Antibody Fv variants against a Parcubacteria helix-turn-helix protein

The target was a DNA-binding, helix-turn-helix domain-containing protein from a Parcubacteria group bacterium.

Target sequence: MNDLKEELRDILLRHEGPEMAITAKTMAHMFGYKDDRAIRLAIRDLITEGLPVASLTENTPGYFIVTNRQQAEQYALSIKSRLISDAIRRRDFRRAADQWLTPAVQQKLI

Starting Fv, numbered sequentially along each chain: VH: QVQLVQSGAEVKKPGSSVKVSCKASGGSLSSSSGWLSWVRQAPGQGLEWMGGINFISGAINYAQKFQGRVTITADESTSTAYMELSSLRSEDTAVYYCARMRVSSGDHVWGQGTTVTVSS VL: DIQMTQSPSSVSTSVGDRVTITCRASQDIDRFLAWYQQKPGKAPKLLIYDASSLESGVPSRFSGSGSGTDFTLTISTLQPEDFATYYCQQLFSPPRTFGGGTKVDIK

Modelled complex:
Amino acid sequence: MNDLKEELRDILLRHEGPEMAITAKTMAHMFGYKDDRAIRLAIRDLITEGLPVASLTENTPGYFIVTNRQQAEQYALSIKSRLISDAIRRRDFRRAADQWLTPAVQQKLI
Amino acid sequence: QVQLVQSGAEVKKPGSSVKVSCKASGGSLSSSSGWLSWVRQAPGQGLEWMGGINFISGAINYAQKFQGRVTITADESTSTAYMELSSLRSEDTAVYYCARMRVSSGDHVWGQGTTVTVSS
Amino acid sequence: DIQMTQSPSSVSTSVGDRVTITCRASQDIDRFLAWYQQKPGKAPKLLIYDASSLESGVPSRFSGSGSGTDFTLTISTLQPEDFATYYCQQLFSPPRTFGGGTKVDIK
Repeated sequence: MNDLKEELRDILLRHEGPEMAITAKTMAHMFGYKDDRAIRLAIRDLITEGLPVASLTENTPGYFIVTNRQQAEQYALSIKSRLISDAIRRRDFRRAADQWLTPAVQQKLI
Repeated sequence: QVQLVQSGAEVKKPGSSVKVSCKASGGSLSSSSGWLSWVRQAPGQGLEWMGGINFISGAINYAQKFQGRVTITADESTSTAYMELSSLRSEDTAVYYCARMRVSSGDHVWGQGTTVTVSS
Repeated sequence: DIQMTQSPSSVSTSVGDRVTITCRASQDIDRFLAWYQQKPGKAPKLLIYDASSLESGVPSRFSGSGSGTDFTLTISTLQPEDFATYYCQQLFSPPRTFGGGTKVDIK
């Protein structure tokens, strides 16, 4: 059993909507952690288990339970946007690596 | 169902040290609990948090007033926590409690208290 | 450090009365506040956790409210066994400070 995860579930259920958001740093401090890595990992597990925890990075940083579909969709879209950016980065990296490791191209770069 | 049992009363001279033990029975110190705290109460006075150990994170924190004089340790093999207070003064005469305190849930458990008397 | 200011420091009252005790934090502590009852010679007993959640086995005449900086413990109809000293404690951050206490005495 992950005691941290269950403690965070109880805390987050009282933080509905972006105006009630609580930061991972604050939660880490409450448990005496030096950084928020354990908090972020536990939140990921809570989402996997069905708790609709969202976060914002502007104006109201922190985690909150969504209270309407618009909040849920906004967070889901931000995740999708990051996935697309990473896919583009992967494509661009592969292209660069292929060009760099081709013997004729490497000779040109000298 | 966890109970906290503390060591017996102590009478100490100024300048000496005291080490109070807190043993968990019916469970483990380190299982599922948030903070194991040490709290004191001088005669006729309120409750004063001295420090604690968090078994989830492993952190040990001390109140500034006691920083440098108090040491909190735990021995998981014996399910026993310890609080040692050094350089004792008459103002340190108090009942000393250990308590398991959850951050946002119930099931707080308190030891019976240990009376420490500091007199010359 | 977070200072917890508890008021009143004492109250003289009668069985059946409504008793209200307040606790003010020097900074926002969210809802991470507990209330305890202590009788002479005994360890404190948890009444309320997370500002308003009643501990198992505690009578429903006890209630807690508040968030942020201002918190209240209410005893709706005081019983003879409720004469005791009451403390608040913030559990938001170390040091986990207590209020100064409120002694509830028979009038």

All structures and binding outcomes here were computed predictions, not measurements.

1. Heavy Ser32Arg + light Arg31Gln + light Phe92Trp. Ser32 had grazed target Asp3, and Phe92 had rested against target Thr26. Arg31 had hydrogen-bonded to the backbone of target Arg14, despite their like charges. The variant was predicted to bind more weakly than the starting design, which remained the current lead. It had no reliable placement on the target, and no single mutation could be blamed.

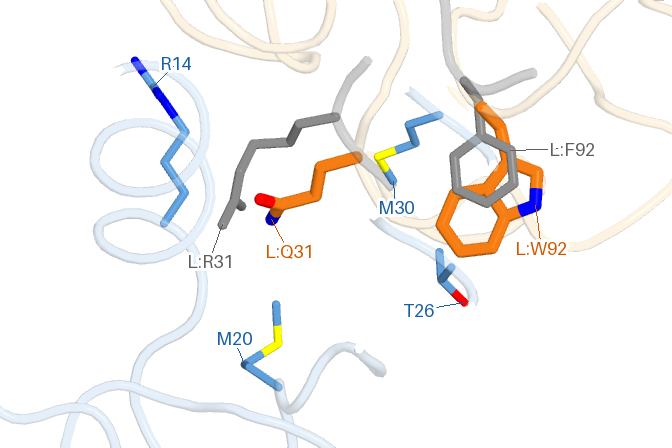
Light Phe92Trp and Arg31Gln near target Arg14, Thr26 and Met30, with old side chains gray, new ones orange and target residues blue. These views use one predicted model apiece and draw its polar contacts as dashes; the description keeps to bonds found in a majority of the models.

2. Heavy Ser57Lys + heavy Ser104Gln + light Asp50His. Ser57 had hydrogen-bonded to the backbone of target Phe31 and touched target Tyr33. Ser104 had brushed target Glu7, Asp10, Ile11 and Arg14, while Asp50 had formed a salt bridge with that arginine. The binder ended up with far worse predicted binding and no dependable pose. Removing the acid or the Ser57 hydroxyl could each have contributed.

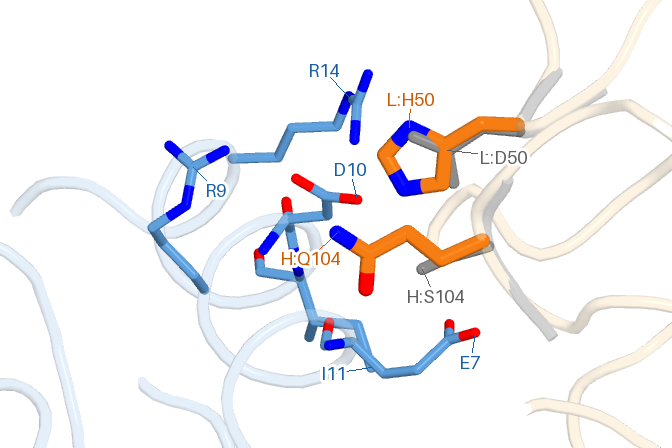
Heavy Ser104Gln and light Asp50His, overlaid on the earlier pose, near target Glu7, Asp10, Ile11 and Arg14.

3. Light Ser93His. This CDR-L3 serine had lain against target His29. Predicted binding was preserved, and the current lead was kept. Histidine touched the same residue, so the larger ring apparently fitted without adding anything useful.

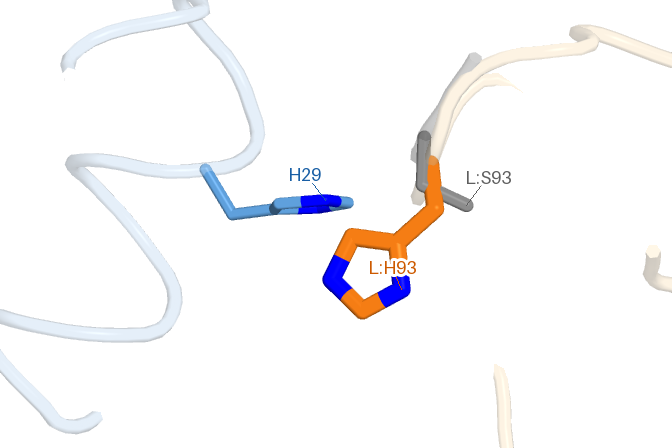
Light Ser93His beside target His29.

4. Heavy Arg102Tyr. This CDR-H3 arginine had formed a salt bridge with Glu7 on the target's first helix. The variant was expected to bind far more weakly than the current lead. No convincing complex emerged, probably because a rigid, neutral ring could not replace a flexible cation beside the acid.

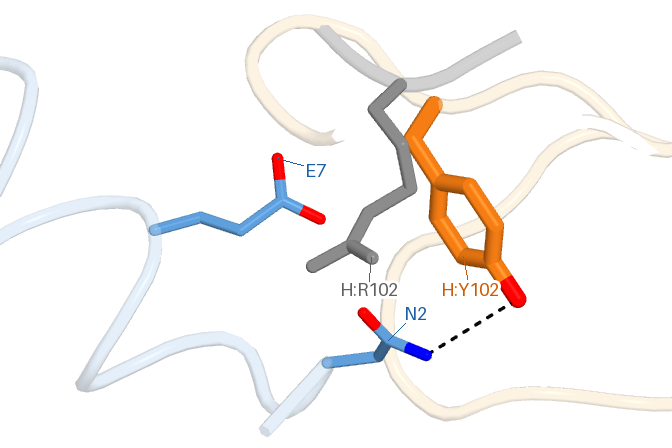
Heavy Arg102Tyr with target Asn2 and Glu7.

5. Heavy Ser57Arg. In CDR-H2, the serine had contacted target Tyr33 and the backbone of target Phe31, where a helix gives way to a loop. Modelled binding came out far worse, with no settled pose. A long, charged side chain was probably a poor substitute for a small hydroxyl so near the target backbone.

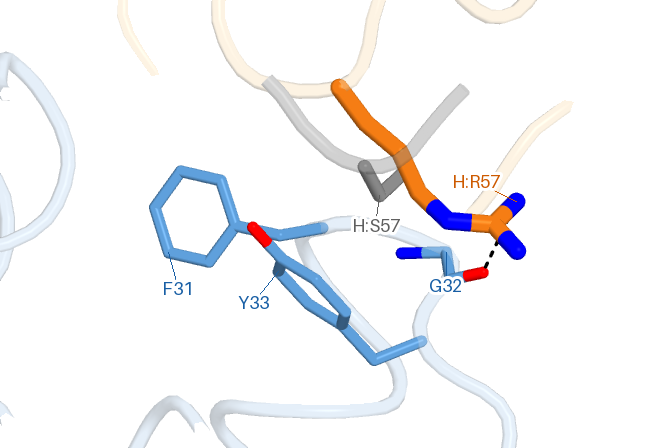
Heavy Ser57Arg near target Phe31, Gly32 and Tyr33.

6. Heavy Ser57Val. This replaced the same hydrogen-bonding serine with a compact hydrophobic residue. Predicted binding was severely impaired, and the Fv could not be placed reliably. Since valine is neutral and only modestly larger, the site seemed to need the hydroxyl, very little bulk, or both.

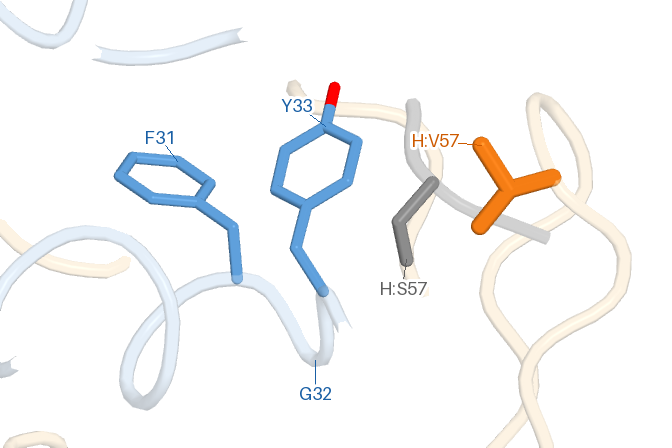
Heavy Ser57Val, overlaid on the earlier pose, near target Phe31, Gly32 and Tyr33.

7. Heavy Ala59Leu. This CDR-H2 alanine had sat against target Gly32. The variant was predicted to bind far more weakly than the current lead and had no trustworthy pose. Glycine allows a close approach to the backbone, which probably left room for a methyl group but not for leucine.

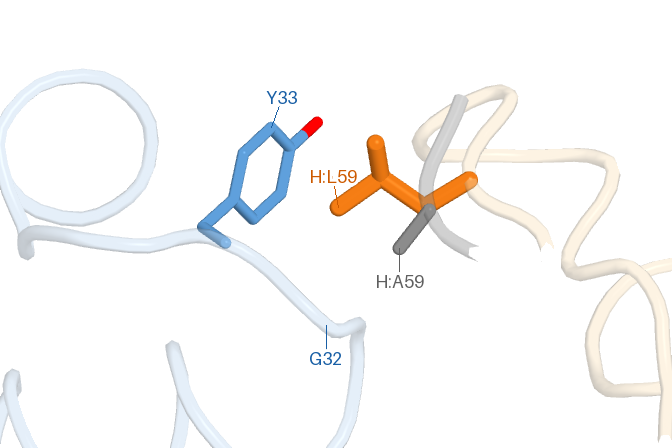
Heavy Ala59Leu near target Gly32 and Tyr33.

8. Heavy Val103Pro + light Phe92Ile + light Arg96Tyr. Val103 had nestled against target Met30 and Phe31, Phe92 had touched target Thr26, and Arg96 had hydrogen-bonded to the target's Met30 backbone. The binder ended up with better predicted binding and became the current lead, carrying all three mutations forward. Each new residue kept its predecessor's contacts, while light Ser93 lost touch with target His29. Proline may have stiffened CDR-H3, and tyrosine may have been easier to bury than arginine, but the contacts did not explain the gain.

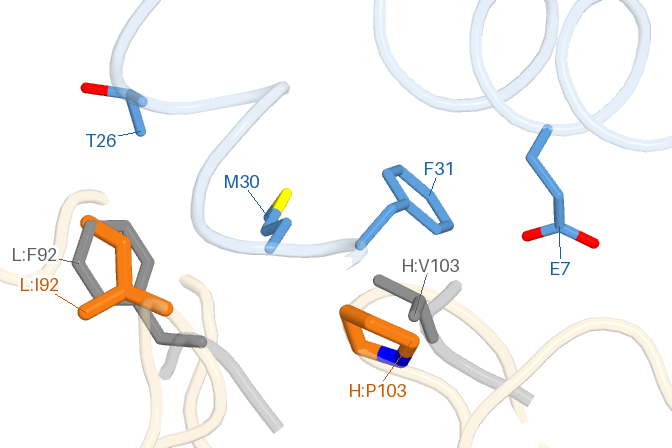
Heavy Val103Pro and light Phe92Ile with target Thr26, Met30 and Phe31.

9. Heavy Ser57Leu. The serine had still been bonded to the target's Phe31 backbone and in contact with target Tyr33. Computed binding was badly impaired, with no credible pose. Like arginine and valine, leucine added bulk and removed the hydroxyl, suggesting the same problem.

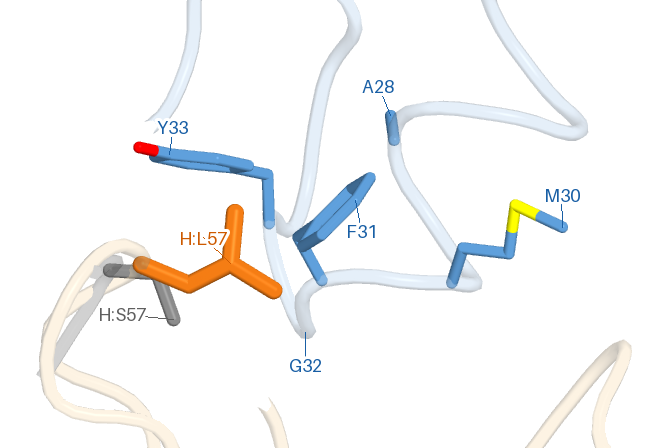
Heavy Ser57Leu, overlaid on the earlier pose, near target Met30, Phe31, Gly32 and Tyr33.

10. Heavy Ile56Gly. This CDR-H2 isoleucine had pressed against target Asp3, Leu4, Phe31 and Tyr33. The variant was predicted to bind more strongly and became the current lead. Glycine only skimmed target Tyr33, but CDR-H1 gained contacts: the heavy Ser32 backbone hydrogen-bonded to target Asp3, and heavy Ser33 settled against target Asp3 and Leu4. Meanwhile, Ser33 let go of target Glu7, and heavy Asn54 stopped packing against target Phe31. Removing the isoleucine probably gave CDR-H1 room to reach the start of the target helix.

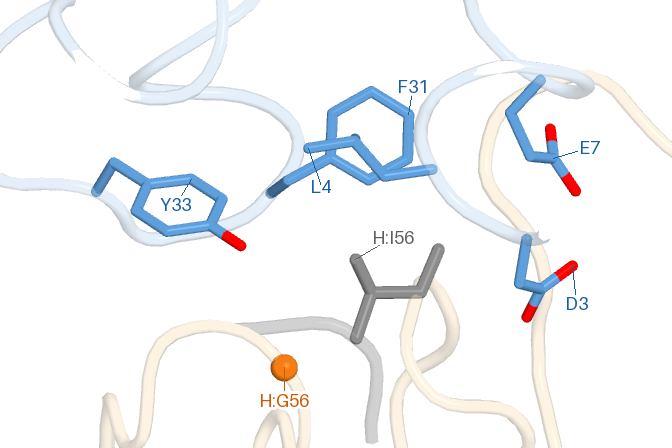
Heavy Ile56Gly with target Asp3, Leu4, Phe31 and Tyr33.

11. Heavy Trp35Tyr + heavy Pro103Ala + light Asp30Glu. Trp35 had hydrogen-bonded to the target's Met30 backbone and covered target Phe31 and Gly32. Pro103 had touched target Met30 and Phe31, and Asp30 had hydrogen-bonded to target His15. Predicted binding came out far worse than for the current lead, with no reliable pose. Shrinking two residues on one hydrophobic patch was a plausible cause, though the longer acid could also have mattered.

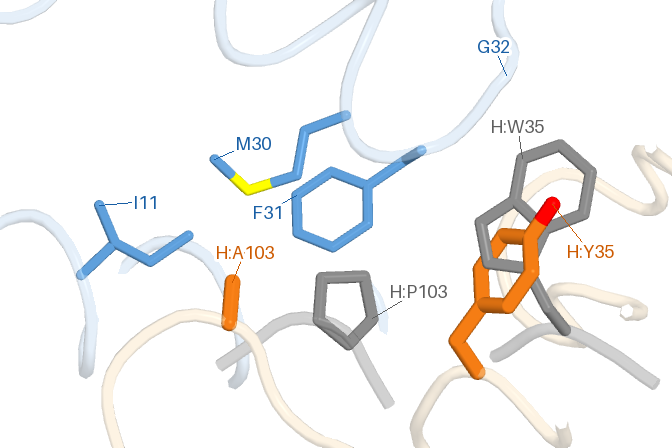
Heavy Trp35Tyr and Pro103Ala with target Met30, Phe31 and Gly32.

12. Heavy Ser104Asp. In the current lead, this serine had hydrogen-bonded to target Glu7 and touched target Ile11. Predicted binding was greatly impaired. The pose shifted, with aspartate forming a salt bridge to target Arg14, hydrogen-bonding to target His15 and touching target Met30. CDR-H2 gained contacts with target Met30 and Phe31, but CDR-H1 lost contacts with target Asp3 and Leu4. Repulsion from Glu7 and attraction to Arg14 probably displaced the Fv, at a cost the new salt bridge could not repay.

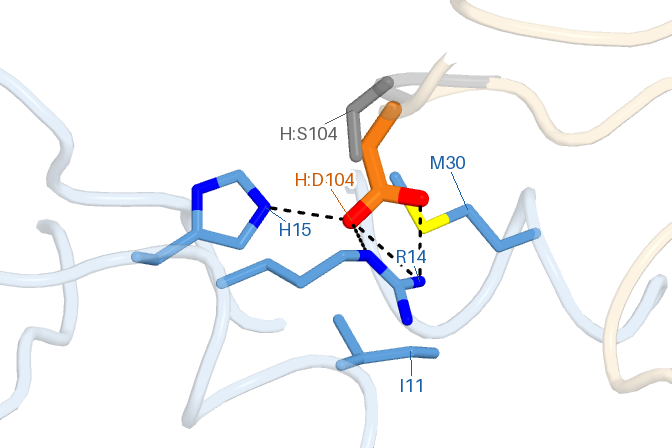
Heavy Ser104Asp with target Ile11, Arg14, His15 and Met30, the earlier binder overlaid on the variant's pose.

13. Heavy Ser33Tyr + light Leu91Phe + light Ile92Arg. Ser33 had hydrogen-bonded to target Asp3 through both backbone and side chain and touched target Leu4 and Phe31. Leu91 had grazed target Met30, and Ile92 had rested on target Thr26. The variant was expected to bind more weakly than the current lead. Tyr33 in the heavy chain reached target Tyr33, Arg92 hydrogen-bonded to target Thr26, and Phe91 remained marginal. However, heavy residues 32 and 33 lost their hydrogen bonds to target Asp3, and heavy Ser104 lost its bond to target Glu7. These losses may have outweighed the gains.

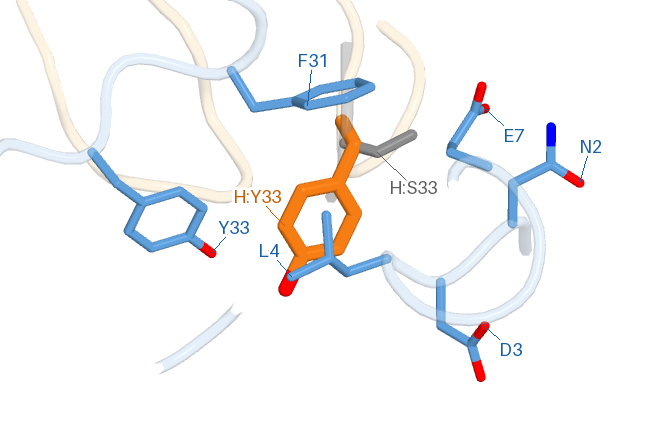
Heavy Ser33Tyr with target Asp3, Leu4, Phe31 and Tyr33.

14. Heavy Pro103Leu + heavy Ser105Gly + light Leu91Gln. Pro103 had contacted target Met30 and Phe31, Ser105 had hydrogen-bonded to target Glu7, and Leu91 had brushed target Met30. The binder ended up with worse predicted binding. Leu103 kept only Met30, Gly105 made no lasting contact, and Gln91 stayed peripheral. Heavy Asn54 also lost its bond to the target's Phe31 backbone. A looser CDR-H3 was one possible explanation.

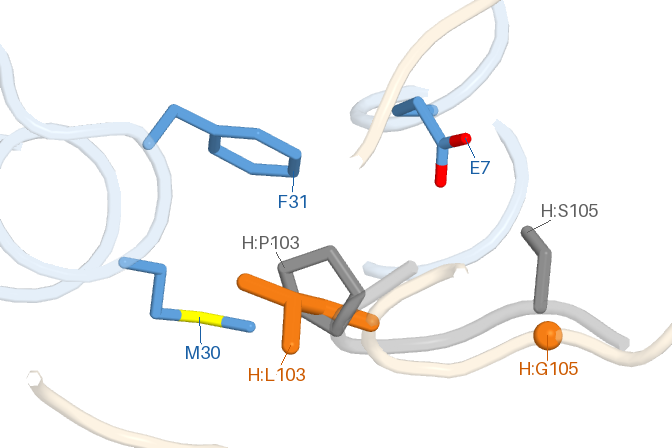
Heavy Pro103Leu and Ser105Gly with target Glu7, Met30 and Phe31.

15. Heavy Ser33Gly. The serine had bonded to target Asp3 and lain against target Leu4 and Phe31. Predicted binding was preserved, and the current lead stayed. Glycine made only glancing contacts, and the hydrogen bonds from heavy Asn54 to target Phe31 and heavy Ser104 to target Glu7 disappeared. The serine therefore seemed less important than its contacts implied.

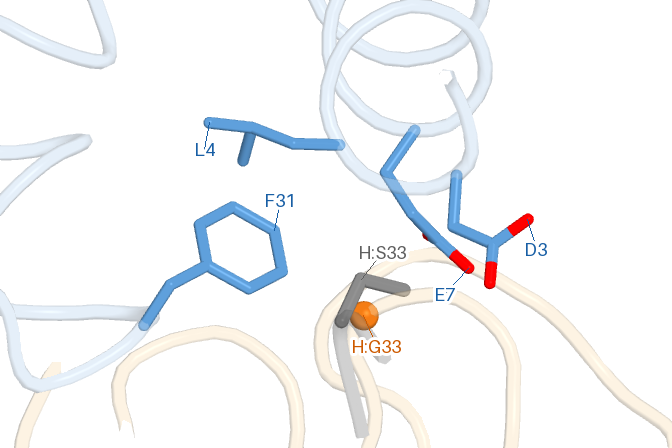
Heavy Ser33Gly with target Asp3, Leu4, Glu7 and Phe31.

16. Light Tyr96His. This CDR-L3 tyrosine had hydrogen-bonded to the target's Met30 backbone. The variant was predicted to bind on par with the current lead and was not carried forward. Histidine made no persistent target contact, suggesting that this bond was dispensable.

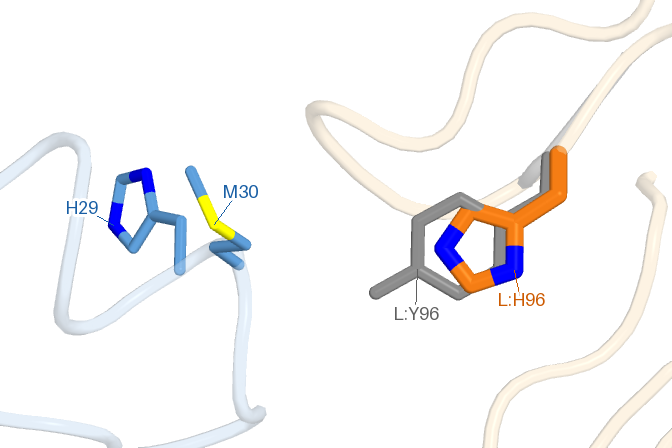
Light Tyr96His near target His29 and Met30.

17. Heavy Ser30Thr + heavy Arg102Ser + light Asp30Ile. Ser30 had made no stable contact, Arg102 had formed a salt bridge with target Glu7, and Asp30 had hydrogen-bonded to target His15. Modelled binding came out worse. Thr30 remained unengaged, Ser102 held Glu7 by only a hydrogen bond, and Ile30 touched target Ile22 instead of His15. CDR-H1 also lost contacts with target Asp3, Leu4 and Phe31. Giving up the two charged interactions probably contributed, though neither change was isolated.

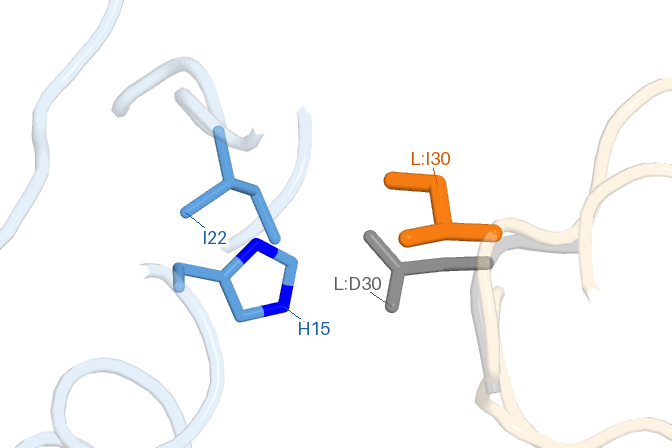
Light Asp30Ile with target His15 and Ile22.

The best design was variant 10, carrying heavy Ile56Gly + heavy Val103Pro + light Phe92Ile + light Arg96Tyr. It was predicted to bind far better than the starting Fv, with moderate confidence in the modelled interface.

Final sequence: VH: QVQLVQSGAEVKKPGSSVKVSCKASGGSLSSSSGWLSWVRQAPGQGLEWMGGINFGSGAINYAQKFQGRVTITADESTSTAYMELSSLRSEDTAVYYCARMRPSSGDHVWGQGTTVTVSS VL: DIQMTQSPSSVSTSVGDRVTITCRASQDIDRFLAWYQQKPGKAPKLLIYDASSLESGVPSRFSGSGSGTDFTLTISTLQPEDFATYYCQQLISPPYTFGGGTKVDIK

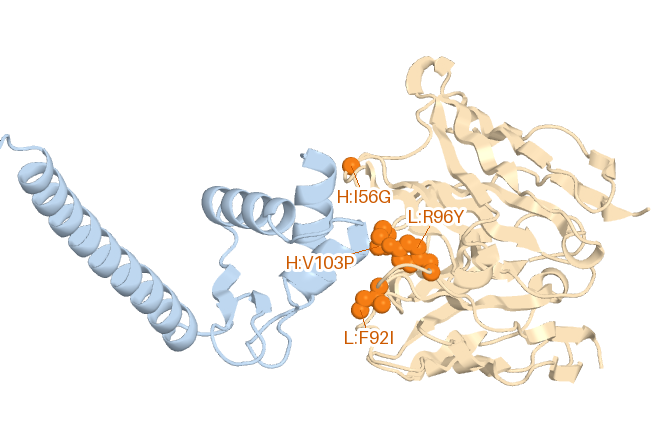
The final complex, with the target pale blue, the binder pale orange and side chains that differ from the start as orange spheres.

The predictions favored a close fit around target Met30, Phe31 and Gly32. Heavy Trp35 and Pro103 and light Phe32 supplied hydrophobic cover there, though none was varied alone. The clearest preferences were in CDR-H2: glycine over isoleucine at heavy 56, serine at 57 and alanine over leucine at 59.

On the target's first helix, the models favored heavy Arg102 and the hydroxyls of heavy Ser104 and Ser105 facing Glu7, with CDR-H1 close to Asp3. Light Asp50 and Asp30 paired with target Arg14 and His15, but were changed only in combinations. Heavy Ser33Gly, light Ser93His and light Tyr96His were tolerated. The changes to avoid, according to the predictions, were added bulk at heavy 57 or 59, tyrosine in place of heavy Arg102, and an acid at heavy 104.